User: The target is a type II toxin-antitoxin system prevent-host-death family antitoxin from Planctomycetia.

Target sequence: MQPPGQRGFRVKPIAPSDWVVYRKRKHSSAPGPRATNVSAAPRGETYSYAVDKYWVVKEILDDQRAVLITRTGKEHTVSLADPNLRRASWWERLTKKGRFRETQALLRDS

Starting minibinder: QSLVVAFVEALAADADFEEEARAFLRFFRRALRQSGPRSPEEQLRVLVEAMVEFQQQTQPPPREPSPEEQEEYYRIMREYFRAFLRRLRRR

The two are predicted to dock like this:
Amino acid sequence: MQPPGQRGFRVKPIAPSDWVVYRKRKHSSAPGPRATNVSAAPRGETYSYAVDKYWVVKEILDDQRAVLITRTGKEHTVSLADPNLRRASWWERLTKKGRFRETQALLRDS
Amino acid sequence: QSLVVAFVEALAADADFEEEARAFLRFFRRALRQSGPRSPEEQLRVLVEAMVEFQQQTQPPPREPSPEEQEEYYRIMREYFRAFLRRLRRR
Repeated sequence: MQPPGQRGFRVKPIAPSDWVVYRKRKHSSAPGPRATNVSAAPRGETYSYAVDKYWVVKEILDDQRAVLITRTGKEHTVSLADPNLRRASWWERLTKKGRFRETQALLRDS
Repeated sequence: QSLVVAFVEALAADADFEEEARAFLRFFRRALRQSGPRSPEEQLRVLVEAMVEFQQQTQPPPREPSPEEQEEYYRIMREYFRAFLRRLRRR
């Protein structure tokens, strides 16, 4: 039985040119407005938190790893099994479209 | 009837995610019925609220956006809606 929160959408394999979201862990004394899962130290002086990054898949290596390109053109290689990596939702594609399009243009220019 | 509903229908028709878009449209229509009569600007606010709530029903649920992010989403939807209206005028 599927959990109630799954809406019958098929999960497609991540492929080149896909728009993806990668959730990064960060530490800071002042998390930004996009921070999630913020954890304060017992005295509240530092935070461990997550930030969602909106990246584009450049290529797939050995059917196991994805090379992701950032808005500035930097490349990161992550495992396809990484639980922090997922395809962007329809809604994220709408609300972050400009960011994704900017990044996607870097692939075409390369 | 409602121009905002027509706008969302157009978004759903252009989506690569047809199943998700259709499910969201049903969810949004329900949210509008429950909210009563609203101006187009207020309907765009209901749209953003519905977006956020709809996404919380996925597994795993995404993070809840801050008030600042929700306001940004409203501005984005308003810009898309204005573009939609311009296209209707051009026929």

Expert: Every structure and binding outcome here is a prediction from modelling, not a measurement.

User: What is the expected outcome of A12V with M77L?

Expert: Predicted binding is much weaker. In the starting binder, Ala12 grazes target Trp90 and Met77 rests against target Trp91. The candidate has no reliable pose, so neither mutation can be singled out.

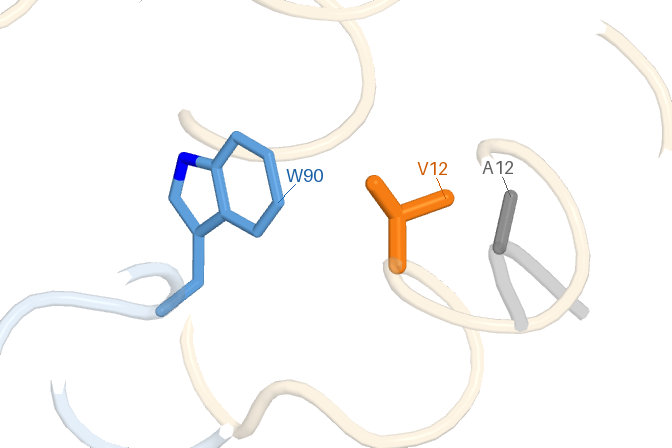
A12V beside target Trp90, with the old side chain gray, the new one orange and the target blue. In every panel, a dashed line is a polar contact in that particular model; only those that persist from model to model count as bonds in the text.

User: Does P61R loosen the binder's hold?

Expert: No, the predicted hold is firmer, and this becomes the parent sequence. Loop residue Pro61 has no stable contact, whereas Arg61 hydrogen-bonds to target Asn84, to the backbone of target Pro83 and, through a backbone bond, to target Arg23. These bonds seem to outweigh the nearby positive charges of target Arg23 and Arg25.

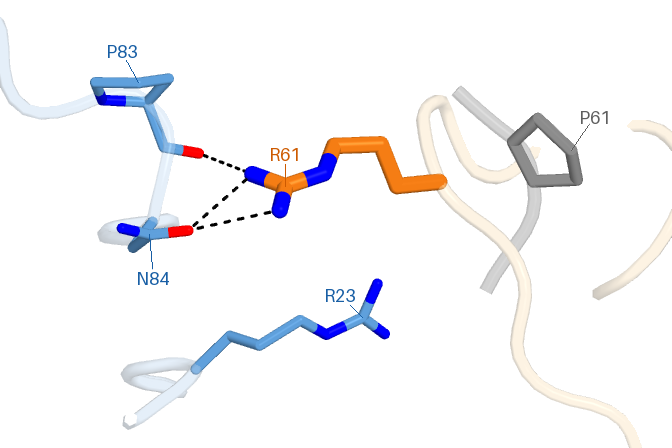
P61R with target Arg23, Pro83 and Asn84.

User: Compared with the parent sequence, does A15S improve binding?

Expert: No, predicted binding is on a par, so the parent stays. Neither alanine nor serine at this loop position keeps in contact with the target.

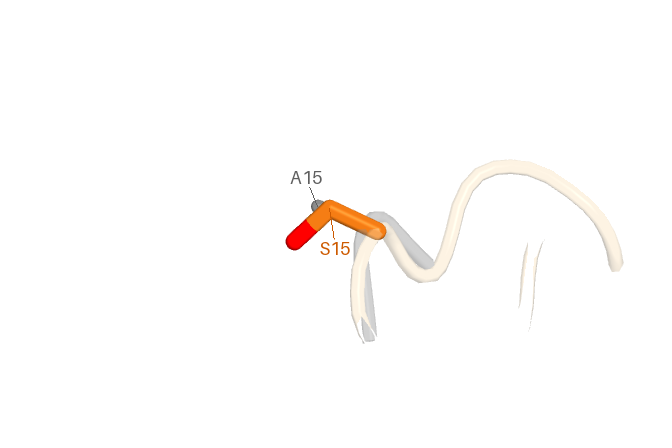
A15S, with no target residue close enough to draw.

User: What is expected from R30A with R63L?

Expert: Binding is expected to diminish greatly. In helix 2, Ala30 loses the arginine's contact with target Met1. In the loop, Leu63 trades a salt bridge to target Asp52 for glancing contacts. The binder also loses some packing against target Phe9, and either mutation could be responsible.

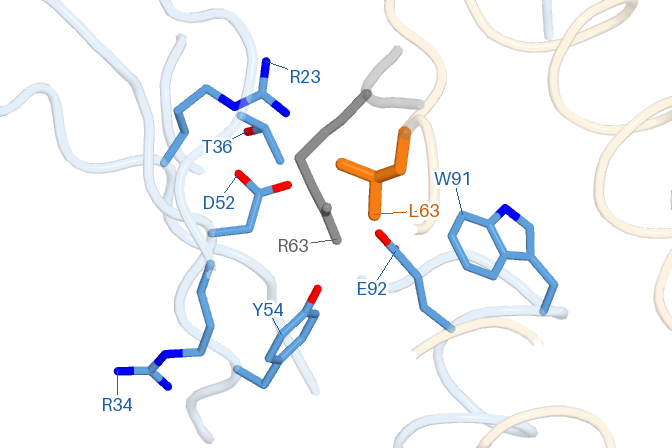
R63L with target residues including Asp52, Tyr54, Trp91 and Glu92.

User: Does F17E with E69Q reduce the hold?

Expert: Yes, the predicted hold falls sharply. The binder's loop residue Phe17 lies against target Ser89, Trp90 and Arg93, while Glu17 instead forms a salt bridge with target Arg87. Position 69, in helix 4, has no lasting contact either way. Lost packing might matter, but neighbouring binder residues gain contacts, and neither mutation is isolated.

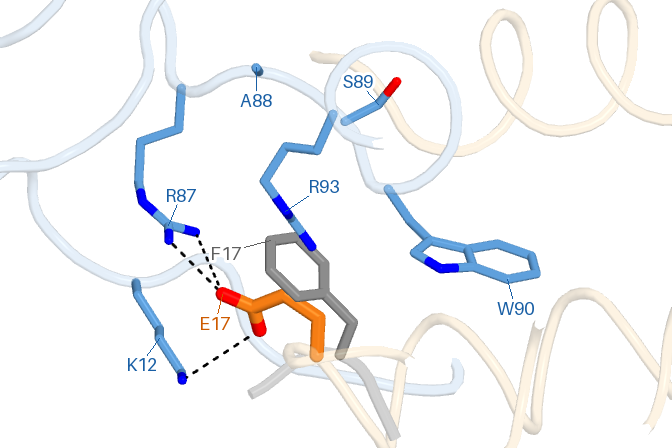
F17E with target residues including Arg87, Ser89, Trp90 and Arg93.

User: Is the candidate with F54V and S66N predicted to bind better than the parent?

Expert: No, predicted binding declines steeply. Phe54 in helix 3 meets target Phe9, but the smaller valine does not, and binder Glu19 and Glu20 lose that ring too. Loop residue Asn66 gains a hydrogen bond to the backbone of target Pro33. Poorer packing around Phe9 is a plausible cause, though the pairing leaves this open.

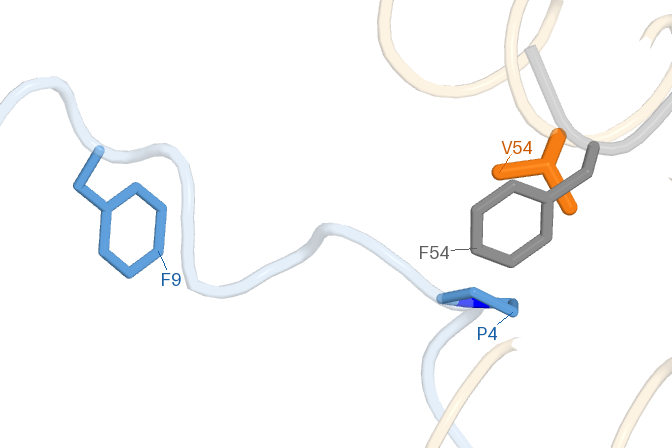
F54V with target Pro4 and Phe9.

User: What is the likely outcome of Y80E?

Expert: Predicted binding is far weaker, with no dependable pose. Tyr80 in helix 4 sits against target Leu94 and hydrogen-bonds to its backbone. A shorter, charged glutamate presumably cannot fill both roles beside this hydrophobic residue.

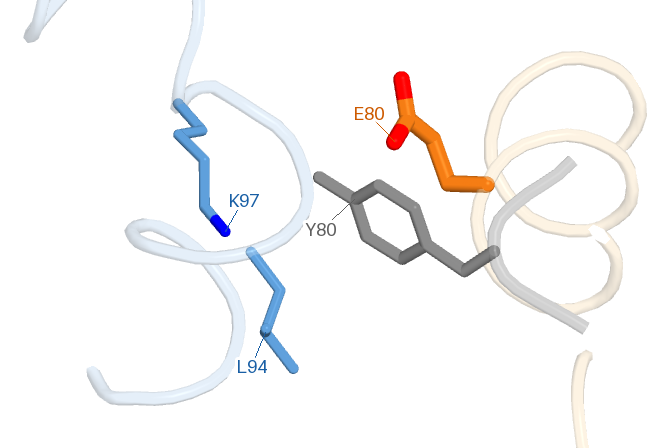
Y80E laid onto the earlier design's pose, with target Leu94 and Lys97.

User: Does I76P weaken the hold?

Expert: Yes, the modelled hold is greatly reduced. Ile76 in helix 4 presses against target Thr95, while Pro76 only brushes target Trp91 and Thr95. The pose shifts, and binder Arg61 loses its backbone bond to target Arg23. Proline lacks the amide hydrogen a helix needs, so it may distort this one.

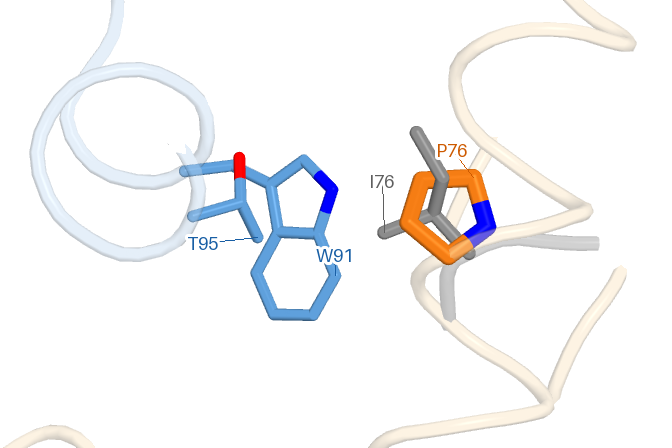
I76P with target Trp91 and Thr95, the old binder laid onto the new pose.

User: Does M51S with R63F improve on the parent sequence?

Expert: No, predicted binding is much poorer. Met51 in helix 3 touches target Trp91 and Thr95, and Ser51 keeps only Trp91. Phe63 gives up the salt bridge to target Asp52, and binder Arg61 loses its bonds to target Arg23 and Asn84. A disturbed loop or a polar serine beside tryptophan could each contribute.

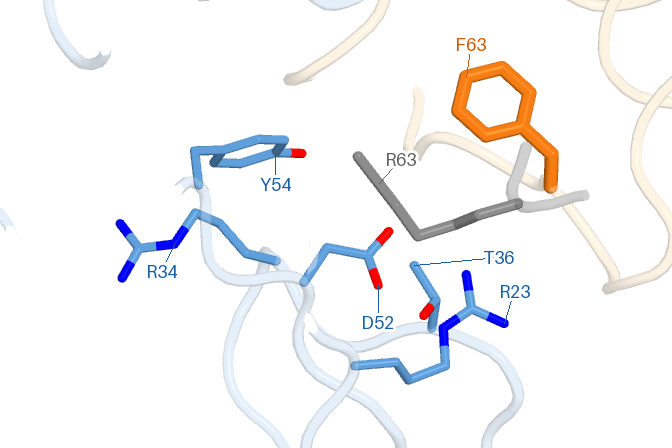
R63F with target residues including Arg23, Thr36 and Asp52.

User: What should I expect from D16Q?

Expert: Binding is expected to be about the same, so Asp16 stays. This loop residue pairs with target Lys12, whereas Gln16 merely skims target Arg87 and Arg93. That salt bridge appears dispensable.

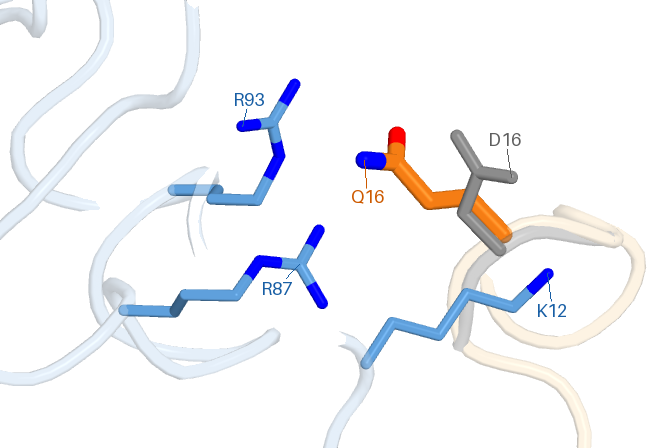
D16Q with target Lys12, Arg87 and Arg93.

User: Does L11I with E68D reduce the hold?

Expert: Yes, the predicted hold is reduced. In helix 1, Leu11 contacts target Leu94, while Ile11 instead meets target Trp90 with packing and a backbone hydrogen bond. In helix 4, Asp68 loses a faint contact with target Pro33. Leaving Leu94 may be the cost, but the two effects cannot be separated.

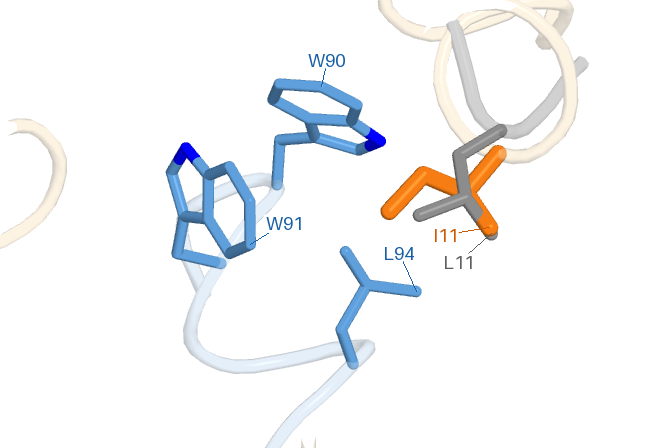
L11I with target Trp90, Trp91 and Leu94.

User: Is predicted binding better with A21V and Y73L?

Expert: No, it is expected to decline greatly. Position 21 in helix 2 still touches target Trp90, while position 73 in helix 4 moves from target Thr95 to Trp91. The binder repositions, and its Arg61 loses the backbone bond to target Arg23. Either valine's extra bulk or the missing tyrosine ring might upset the fit.

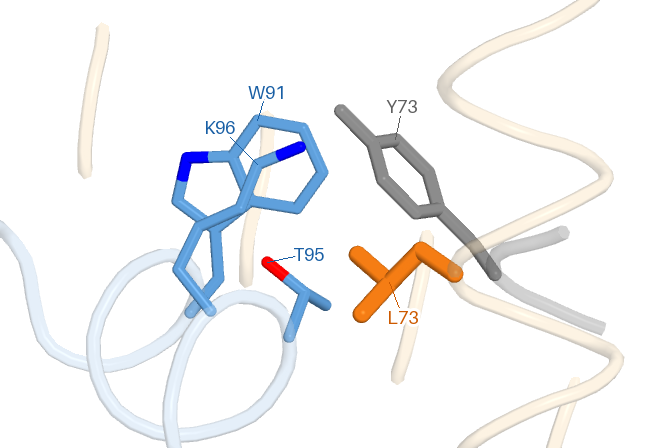
Y73L with target Trp91, Thr95 and Lys96.

User: What is the expected outcome of Q57F?

Expert: Modelled binding is diminished. Both side chains at this helix 3 position lie against target Pro3, so the contacts do not explain the decline.

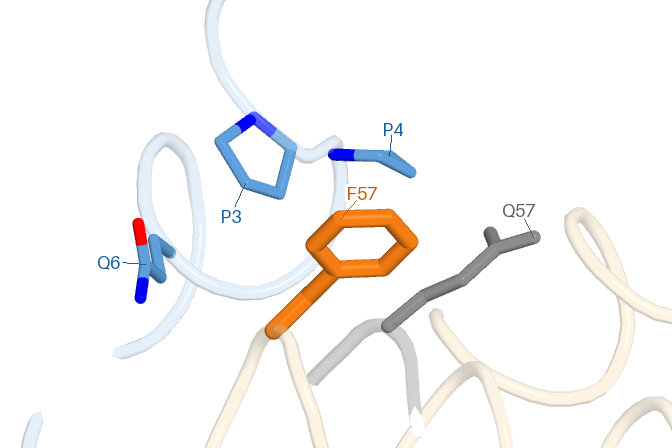
Q57F with target Pro3, Pro4 and Gln6.

User: Does R30A with S66E loosen the hold?

Expert: Yes, the predicted hold is far weaker. Ala30 again loses target Met1, and Glu66 only grazes target Asn37, where serine had no stable partner. The pose changes, separating binder Phe54 from target Phe9. Both candidates containing R30A fare badly, which casts suspicion on it without isolating it.

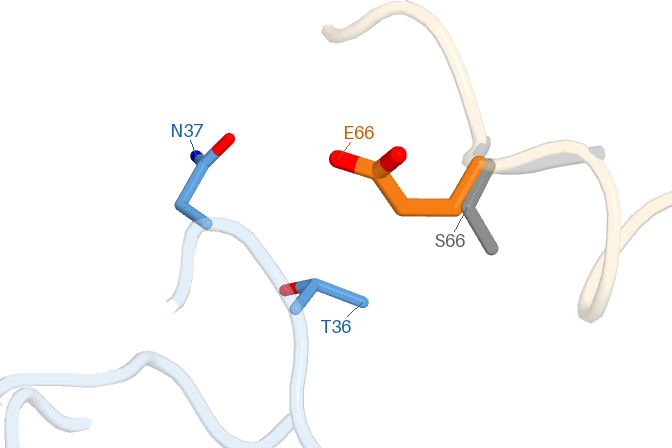
S66E with target Thr36 and Asn37, the old binder laid onto the new pose.

User: Is R61F expected to bind better than the parent sequence?

Expert: No, computed binding declines. Phe61 keeps the backbone bond to target Arg23 and lies against target Arg23, Asn84 and Arg86, but loses the hydrogen bonds to Pro83 and Asn84. This polar patch seems to prefer hydrogen-bond donors to an aromatic ring.

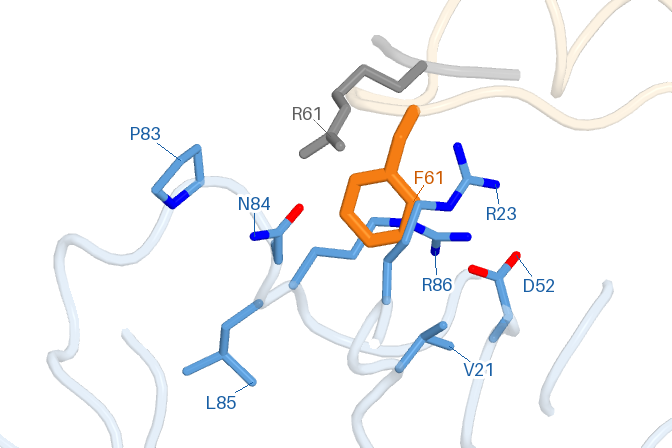
R61F with target residues including Arg23, Pro83, Asn84 and Arg86.

User: What is expected from F17E with M51A?

Expert: Predicted binding improves, and this becomes the parent sequence. Glu17 gives up phenylalanine's contacts with target Ser89 and Arg93 and forms a salt bridge to target Arg87, this time staying against Trp90. Ala51 keeps target Trp91 but loses Thr95. Binder Leu11 and Ala15 gain contact with target Trp90, and binder Asp16 pairs with target Arg93. Since F17E fares badly alongside E69Q, its partner mutation seems to matter, and neither change earns the credit alone.

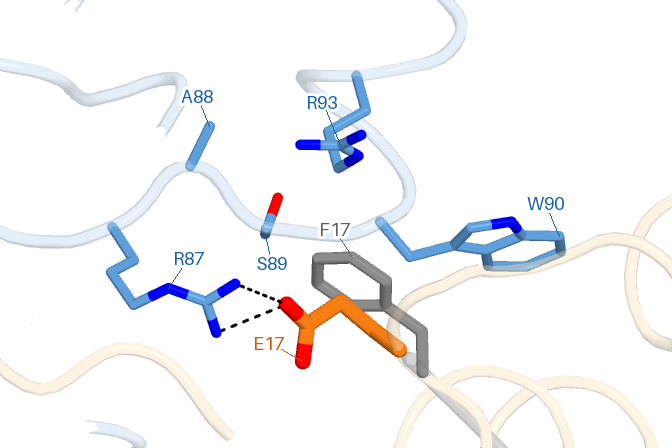
F17E with target Arg87, Ala88, Ser89, Trp90 and Arg93.

User: Does R63S reduce the hold?

Expert: No, the predicted hold is about the same, and the parent stays. Binder Arg63 touches target Thr36 and pairs with target Asp52, but sits near the positive target Arg23. Ser63 hardly reaches Arg23 or Asp52, so lost attraction and relieved repulsion may cancel.

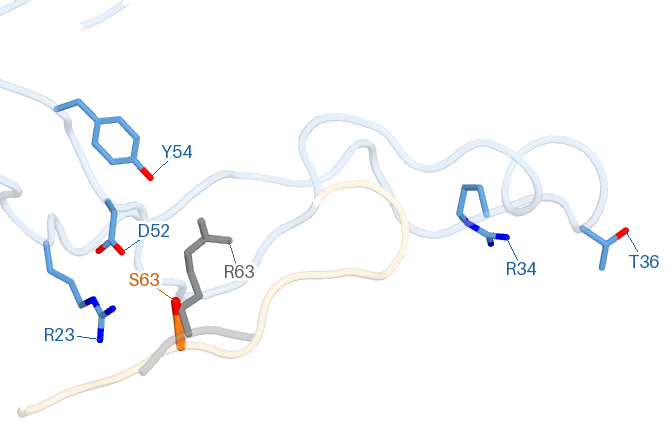
R63S with target residues including Arg23, Thr36 and Asp52.

User: Does E17M with R63Q improve on the parent?

Expert: No, predicted binding is comparable, so neither is kept. Met17 replaces the salt bridge to target Arg87 with packing across target Ser89, Trp90 and Arg93. Gln63 loses the bridge to target Asp52 and rests against target Arg23 and Thr36. Packing may compensate for the lost charge pairs.

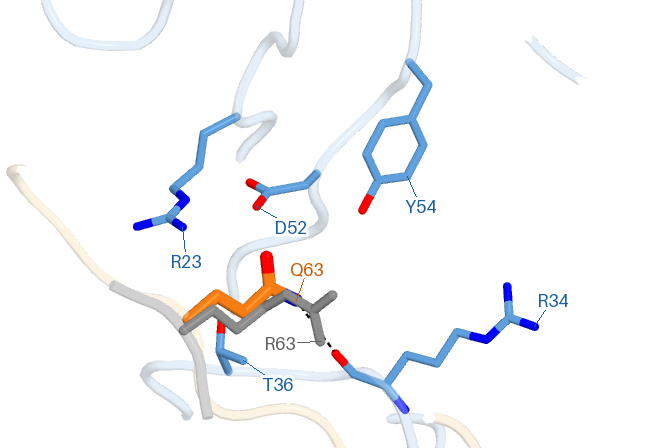
R63Q with target residues including Arg23, Thr36 and Asp52.

User: Which design is best overall?

Expert: The one carrying P61R, F17E and M51A. It is predicted to bind far better than the start, with a confidently modelled interface.

Final sequence: QSLVVAFVEALAADADEEEEARAFLRFFRRALRQSGPRSPEEQLRVLVEAAVEFQQQTQPRPREPSPEEQEEYYRIMREYFRAFLRRLRRR

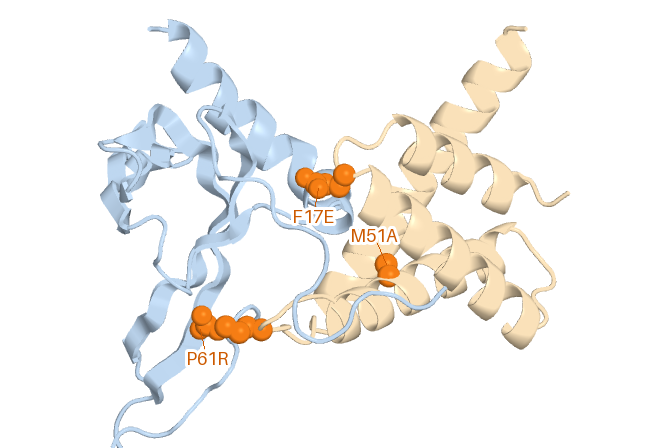
The final complex, with the target pale blue, the binder pale orange and the side chains changed by F17E, M51A and P61R as orange spheres.

User: What does this target want from a binder?

Expert: The predictions favor hydrophobic cover over target Trp90, Trp91, Leu94 and Thr95, supplied by binder Leu11, Ala21, Phe24, Ala51, Tyr73, Ile76, Met77 and Tyr80. Single mutations most directly support Tyr80, with its ring and hydroxyl, and the helix-compatible Ile76. Target Phe9 forms another patch, where a large aromatic at binder position 54 appears useful.

At binder position 61, they favor arginine, which hydrogen-bonds to target Pro83 and Asn84, over proline or phenylalanine. Alongside Ala51, position 17 accepts glutamate or methionine, both touching target Trp90. The salt bridges tested at binder positions 16 and 63 seem optional, although leucine and phenylalanine at 63 appear only in much poorer double mutants.

The predictions argue against proline at 76, glutamate at 80 and phenylalanine at 57. Less certainly, because the evidence comes from paired mutations, they also discourage shrinking binder Arg30 or Phe54.